Q: The target is a CARD domain-containing protein from Atlantic cod: MRRERMGVLPLRPLCLWNMAAGAKLRGELRRIRSEFVERVSGPVIKGLVDDLWQQKVFSTEEKDYVIEDQKSKADQARRLIDMVMGKGERASQAMIDSMKKRDEHLCSTLGLMSSLAGVGELLP
The starting nanobody, numbered sequentially, is: QVQLVESGGGLVQAGGSLRLSCAASGATIGNIDITWFRQAPGKEREFVAAVFVDETGPTYLPSVKGRFTISRDNAKNTVYLQMSSLKPEDTAVYYCGGDDPSLPSEDDYFDYWGQGTQVTVSS

Modelled complex:
């Protein structure tokens, strides 16, 4: 009979629980905010805004505010993510789903939906 | 059971000011992300301002930025929305919604939602 010397199972469930158990998605956006602002491209910002507008998460006025031509890409990214976080969990979910569709590499880099992908992965 | 109660609404002339309160009971306001929404008759609900537990800094609807200030007073267990330079288009019922970051995300709504307070801005 072999002895079990490595009981690391409790730590794995705890880690996965924090990420998989429906952790607040607004908290996830808050965690990655600085790196999102630094890394996101202009075309991805515009795509995210269009998706959120089509889903009625953003009004036309909010869309136009985020993509204002005279603002830097970083300022547009800040406007986008801050407004989404302020709108609650539904808006946060919509943004994360759109990010996965539009820039999978960025999502991987930011650590969004890493090993427990379920949200937005099962597209029709 | 956690409850959020809005107060401080009323009738005010354009250019005037009001201070809305979102008082919590059954929970500590410092542990809850608070968002103000508004809804005018015949319009969809509109985000106004939010304050977060981690003090990341508040966020605002573009049309109210610079005129409205959201703040948290943990001693009074209350979040305030200071509204200045009010315009007729600010007329709405104002609601506060709350999310407890320690609770799981299970639906599209906030964890807690107040009854609302009417703000009317006369021209």
């Amino acid at each position: 009979m072999r002895r079990e010397r490595m009981g690391v199972l409790p730590l794995r469930p705890l880690c996965l629980w924090n990420m998989a158990a429906g952790a607040k998605l607004r908290g996830e956006l808050r965690r990655i905010r600085s790196e999102f602002v630094e890394r996101v491209s202009g075309p991805v910002i515009k795509g995210l805004v269009d998706d959120l507008w089509q889903q009625k998460v953003f009004s036309t006025e909010e869309k136009d505010y985020v993509i204002e031509d005279q603002k830097s890409k970083a300022d547009q990214a800040r406007r986008l993510i801050d407004m989404v976080m302020g709108k609650g969990e539904r808006a946060s979910q919509a943004m994360i789903d759109s990010m996965k569709k539009r820039d999978e590499h960025l999502c991987s880099t930011l650590g969004l939906m890493s090993s427990l992908a379920g949200v937005g992965e099962l597209l029709p | 059971q956690v409850q959020l109660v809005e107060s401080g609404g009323g009738l005010v002339q354009a250019g005037g000011s009001l201070r809305l309160s979102c008082a919590a009971s059954g929970a500590t306001i410092g542990n809850i992300d608070i968002t103000w929404f508004r809804q005018a008759p015949g319009k969809e609900r509109e985000f106004v301002a939010a304050v977060f537990v981690d003090e990341t800094g508040p966020t605002y609807l573009p049309s109210v930025k610079g005129r409205f200030t959201i703040s948290r007073d943990n001693a009074k267990n209350t979040v305030y929305l200071q509204m200045s330079s009010l315009k007729p288009e600010d007329t709405a019922v104002y609601y506060c919604g709350g999310d407890d970051p320690s609770l799981p995300s299970e639906d599209d709504y906030f964890d807690y939602w107040g009854q609302g307070t009417q703000v009317t801005v006369s021209s």
How does it sit?

A: Binder Asp33 in CDR1 forms salt bridges with target Arg26 and Arg30. CDR3 reaches target Lys24, Arg26 and Gly88 through Arg90, while CDR2 and the framework cover helical surface, including Asp82 through Lys87. All structures and binding outcomes here are computed, not measured.

Q: Weaker or stronger: the binder with Thr59 to Asn and Phe110 to Lys?

A: Weaker, as predicted. Thr59 in CDR2 rests against target Asp82, and Phe110 in CDR3 against Gly88. The variant has no reliable pose, leaving the cause unclear.

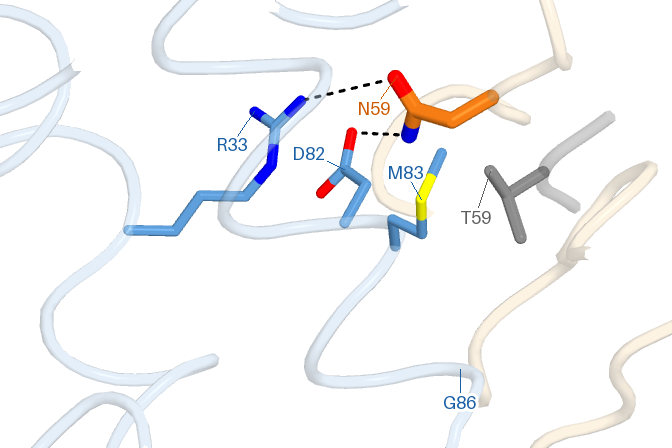
Thr59 to Asn near target Asp82 and Gly86, with the old side chain gray, the new orange and target residues blue. Only one of the repeated predictions is pictured each time, with dashes for its possible hydrogen bonds; the discussion ignores those that don't recur across predictions.

Q: What happens to binding with Thr59 to Tyr and Asp111 to Gln?

A: It probably deteriorates. Neutral glutamine cannot keep the salt bridge from CDR3's Asp111 to target Lys24, and tyrosine adds bulk near Asp82. Without a dependable pose, either could be responsible.

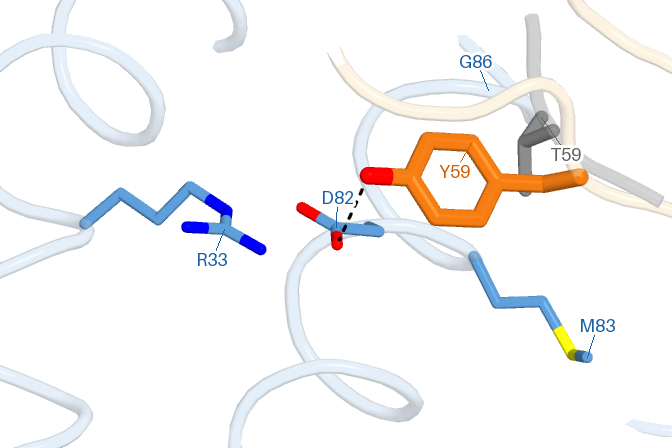
Thr59 to Tyr near target Asp82 and Met83.

Q: With Thr59 to Asn, Ser105 to Val and Tyr109 to Ala, does it bind less or more avidly?

A: About equally, by prediction. The binder shifts, moving position 59 onto target Gly86. In CDR3, Val105 gives up hydrogen bonds to target Gly22 and Glu89, while Ala109's backbone gains one to Arg90. Gains and losses may cancel. The starting design remains the parent sequence.

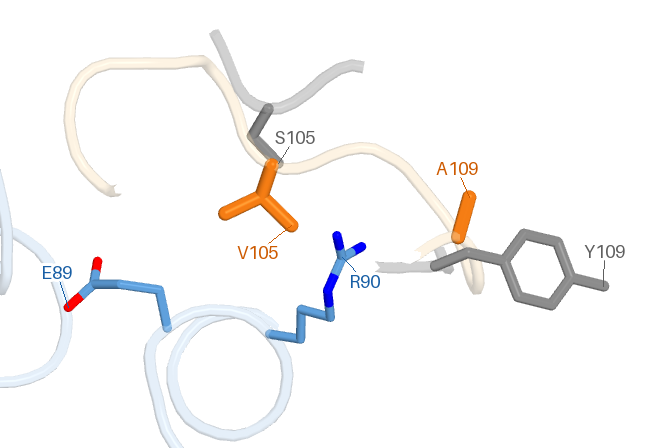
Ser105 to Val and Tyr109 to Ala near target Glu89 and Arg90.

Q: Should I expect Glu55 to Ile and Pro104 to Glu to boost binding?

A: Yes, a boost is likely. Ile55 in CDR2 grazes target Arg30, and Glu104 in CDR3 settles against Gly22, which proline only brushed. The pose adjusts, adding backbone hydrogen bonds from binder Val53 to Arg30 and Asp100 to Lys24, which may explain the gain. Both edits enter the parent sequence.

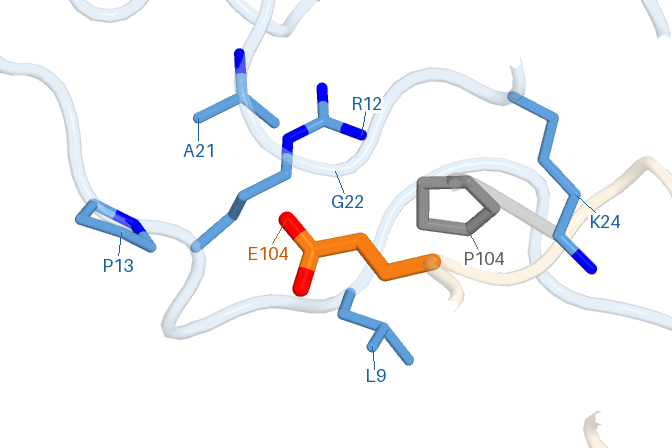
Pro104 to Glu near target Gly22 and Lys24.

Q: Which way does affinity move with Asp33 to Trp, Val53 to His and Thr59 to Trp?

A: Sharply downward in the prediction, with no trustworthy pose. Tryptophan cannot replace Asp33's charge pairing with target Arg26 and Arg30, though the added bulk in CDR2 could also matter.

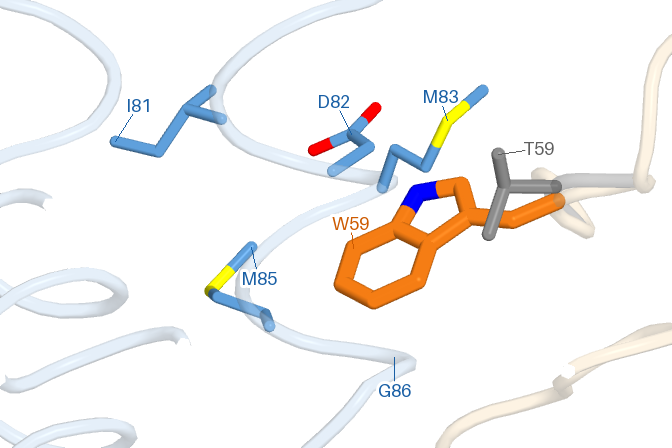
Thr59 to Trp near target Asp82 and Met85.

Q: I'm considering ordering Asp108 to Glu with Phe110 to Trp. Better or worse?

A: Neither; predicted binding is about the same. Position 108 in CDR3 makes no lasting contact either way. Trp110 loses phenylalanine's packing on target Lys87 and Gly88 as the pose moves, so that packing seems dispensable here. The parent sequence stands.

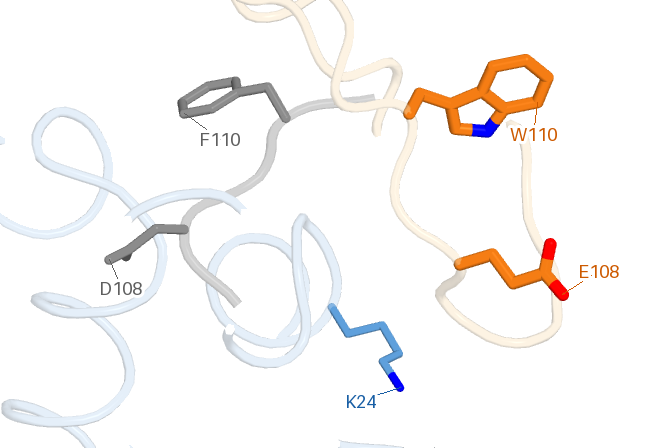
Phe110 to Trp and Asp108 to Glu, with target Lys24.

Q: Weaker or stronger with Asn31 to Tyr, Thr59 to Arg and Leu103 to Phe?

A: Much weaker, as modelled. In the parent sequence, CDR1's Asn31 has no steady contact, Thr59 touches target Asp82, and Leu103's backbone in CDR3 hydrogen-bonds to Lys24. Every replacement is larger, but no credible pose emerges to show crowding.

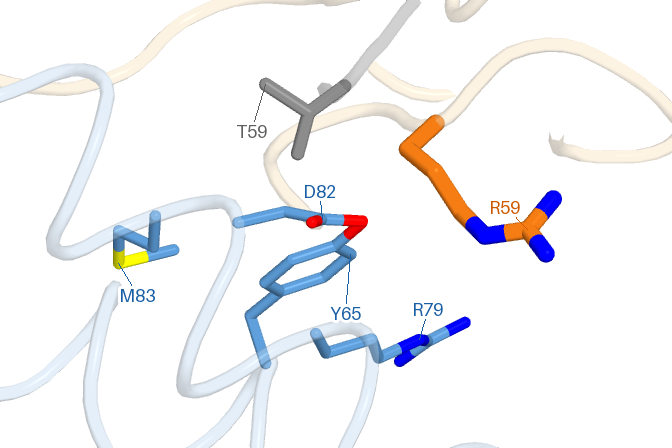
Thr59 to Arg near target Arg79 and Asp82.

Q: What happens to binding with Asp33 to Ser and Asp100 to Gly?

A: It probably deteriorates badly, and the pose becomes uncertain. Both edits remove negative charge near the target's basic Lys24, Arg26 and Arg30. Asp100 bonds through its backbone, so Asp33's salt bridges are the likelier loss, although glycine may also loosen CDR3.

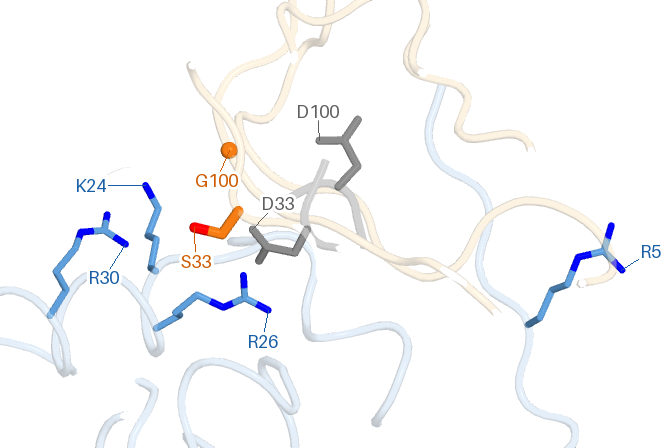
Asp33 to Ser and Asp100 to Gly near target Lys24, Arg26 and Arg30.

Q: Less or more avid with Asp99 to Trp, Ser102 to Glu and Tyr109 to Asp, all in CDR3?

A: More avid, by prediction. In a shifted pose, Trp99 trades salt bridges with target Lys24 and Arg26 for packing on Arg26 and Gly86. Position 102 stays uninvolved. Unlike tyrosine, Asp109 engages the target, touching Gly88 and hydrogen-bonding to Glu89's backbone. This becomes the parent sequence.

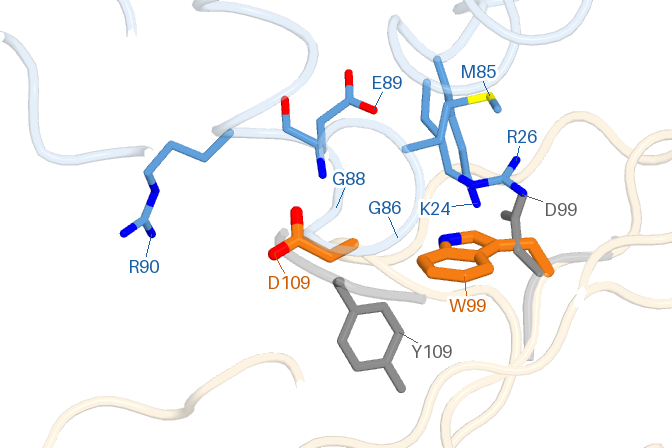
Asp99 to Trp and Tyr109 to Asp near target Arg26, Gly86 and Glu89.

Q: Should I expect a boost from Asp54 to Gly, Trp99 to Asp and Glu102 to Ser?

A: Yes, one is likely. Asp99 recovers its salt bridges with target Lys24 and Arg26, while Gly54 in CDR2 loses only a glancing contact with Arg30 and Ser102 makes none. Reverting 99 and 102 at no apparent cost suggests Asp109 drove the previous gain. The parent sequence takes all three edits.

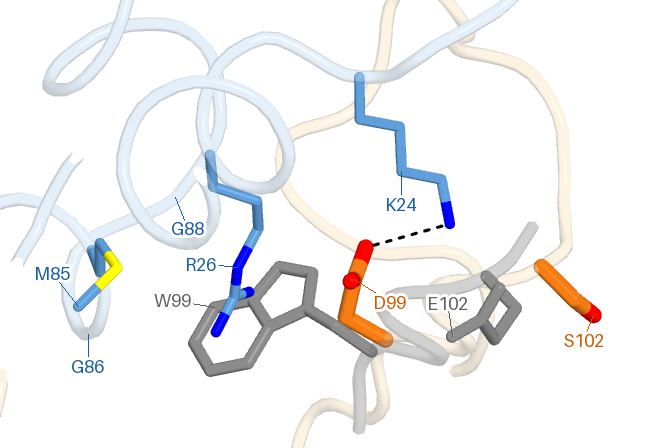
Trp99 to Asp and Glu102 to Ser, with target Lys24 and Arg26.

Q: Which way does affinity move with Ile55 to Lys, Asp99 to Trp and Asp109 to His?

A: Predicted affinity falls steeply. Lys55 loses isoleucine's packing on target Arg33, Trp99 forfeits the salt bridges, and His109 leaves the Glu89 and Arg90 backbone for Asn18 as the binder shifts. Trp99 was tolerated alongside Asp109, so it probably isn't the sole cause.

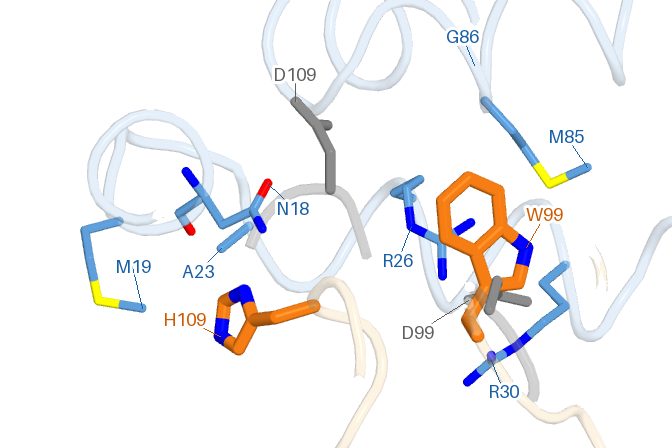
Asp109 to His and Asp99 to Trp near target Asn18 and Arg26.

Q: If I order Gly57 to Pro with Glu106 to Pro, is binding better or worse?

A: Better, the prediction says. Pro57 in CDR2 makes no steady contact. Pro106 in CDR3 lies against target Lys24 and Glu89, where glutamate held nothing, and binder Asp109 gains a backbone-to-backbone hydrogen bond with Glu89. Proline's rigidity may steady the loops. Both edits join the parent sequence.

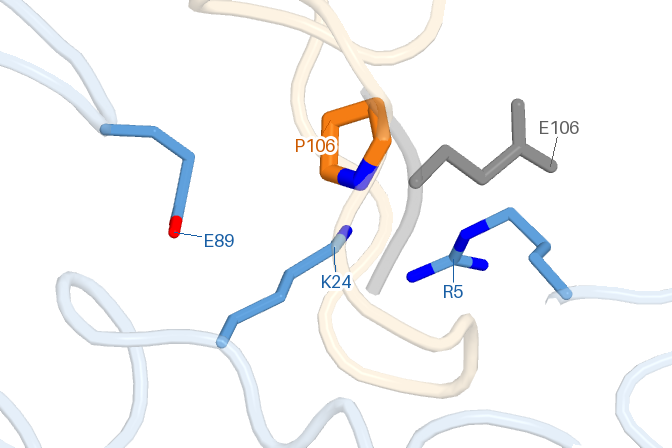
Glu106 to Pro near target Lys24 and Glu89.

Q: Weaker or stronger with Asp108 to Arg and Asp109 to Thr?

A: Predicted weaker. Both aspartates now form salt bridges with target Arg90. Arg108 pairs with Glu89 instead, but Thr109 loses aspartate's hydrogen bonds and hardly reaches the target. The new pairing apparently cannot compensate.

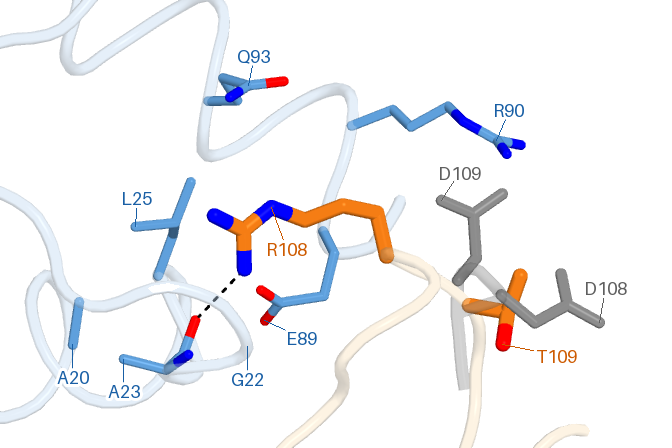
Asp108 to Arg and Asp109 to Thr near target Glu89 and Arg90.

Q: What happens to binding with Asp33 to Glu, Leu103 to His and Asp109 to Tyr?

A: It probably drops a long way. Glu33 keeps the salt bridges, and His103 loses only a faint touch on target Lys24. Tyr109 packs on Glu89 and Arg90 without aspartate's hydrogen bonds or charge, making it the main suspect. The pose also shifts, pulling binder Ser105 off target Gly22.

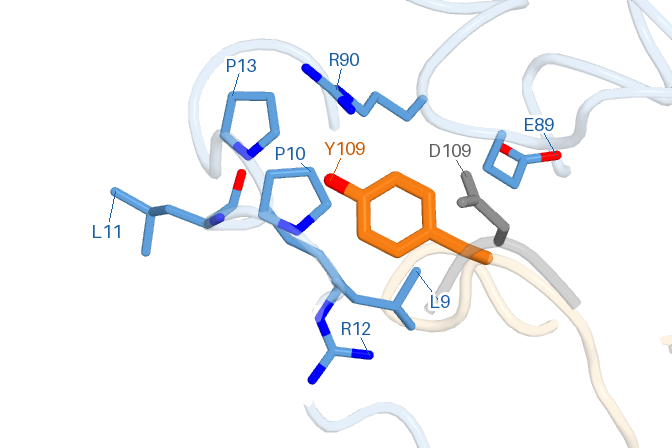
Asp109 to Tyr near target Glu89 and Arg90.

Q: Less or more avid with Asp99 to Tyr and Phe110 to Trp?

A: Less avid, as computed. Tyr99 still packs on target Lys24 and Arg26 and hydrogen-bonds to Gly27's backbone, but lacks the salt bridges. Trp110 moves from Lys87 and Gly88 to Arg26, and binder Phe37 loses Lys87 in the altered pose. Aromatic bulk seems a poor trade here.

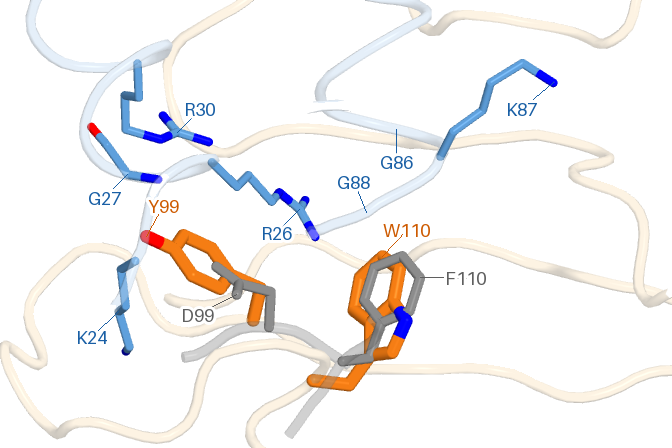
Asp99 to Tyr and Phe110 to Trp near target Lys24, Arg26 and Lys87.

Q: Should I expect Glu104 to Trp and Pro106 to Asn to boost binding?

A: No, expect no change. Glu104 only skims the target, whereas Trp104 packs and hydrogen-bonds along its N-terminal stretch, around Arg3 to Met6. Asn106 trades Lys24 and Glu89 for Arg3. The contacts don't explain why this brings no gain, and neither edit is kept.

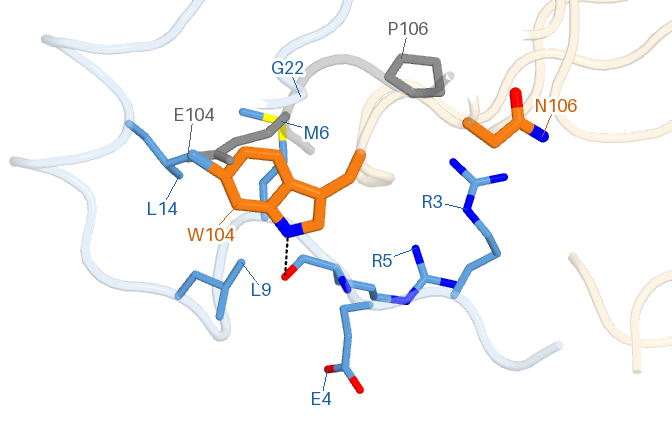
Glu104 to Trp and Pro106 to Asn near target Arg3 through Met6.

Q: Which design comes out best?

A: The one carrying Asp54 to Gly, Glu55 to Ile, Gly57 to Pro, Pro104 to Glu, Glu106 to Pro and Tyr109 to Asp. It has a confident modelled interface and is predicted to bind far better than the start: QVQLVESGGGLVQAGGSLRLSCAASGATIGNIDITWFRQAPGKEREFVAAVFVGITPPTYLPSVKGRFTISRDNAKNTVYLQMSSLKPEDTAVYYCGGDDPSLESPDDDFDYWGQGTQVTVSS

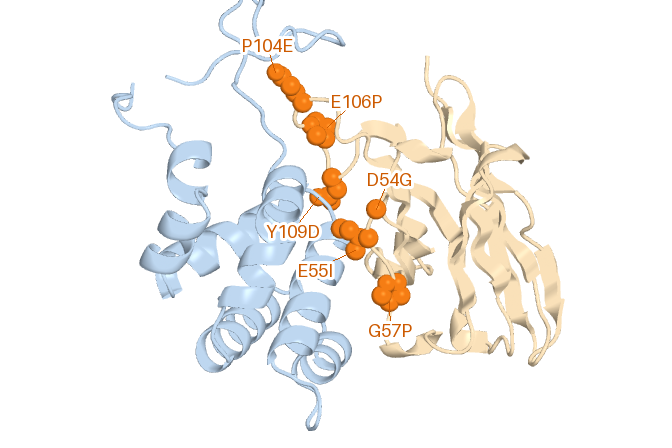
The final complex, with the target pale blue, the binder pale orange and changed side chains as orange spheres.

Q: What does this target want from a binder?

A: The predictions favor acidic side chains facing its basic residues: binder Asp33 at Arg26 and Arg30, Asp99 at Lys24 and Arg26, Asp111 at Lys24, and Asp108 and Asp109 at Arg90. Asp109 also suits the target's backbone at Glu89 and Arg90. Nonpolar packing completes the interface, with binder Phe37, Phe47, Phe52 and Phe110 along target Met85 through Gly88, Ile55 on Arg33, and Pro106 on Lys24 and Glu89.

They argue against removing the charge at binder position 33, replacing Asp109, or putting bulky residues at 59. Aspartate also looks preferable to an aromatic at 99. Since edits always came in groups, each single-position preference remains an inference.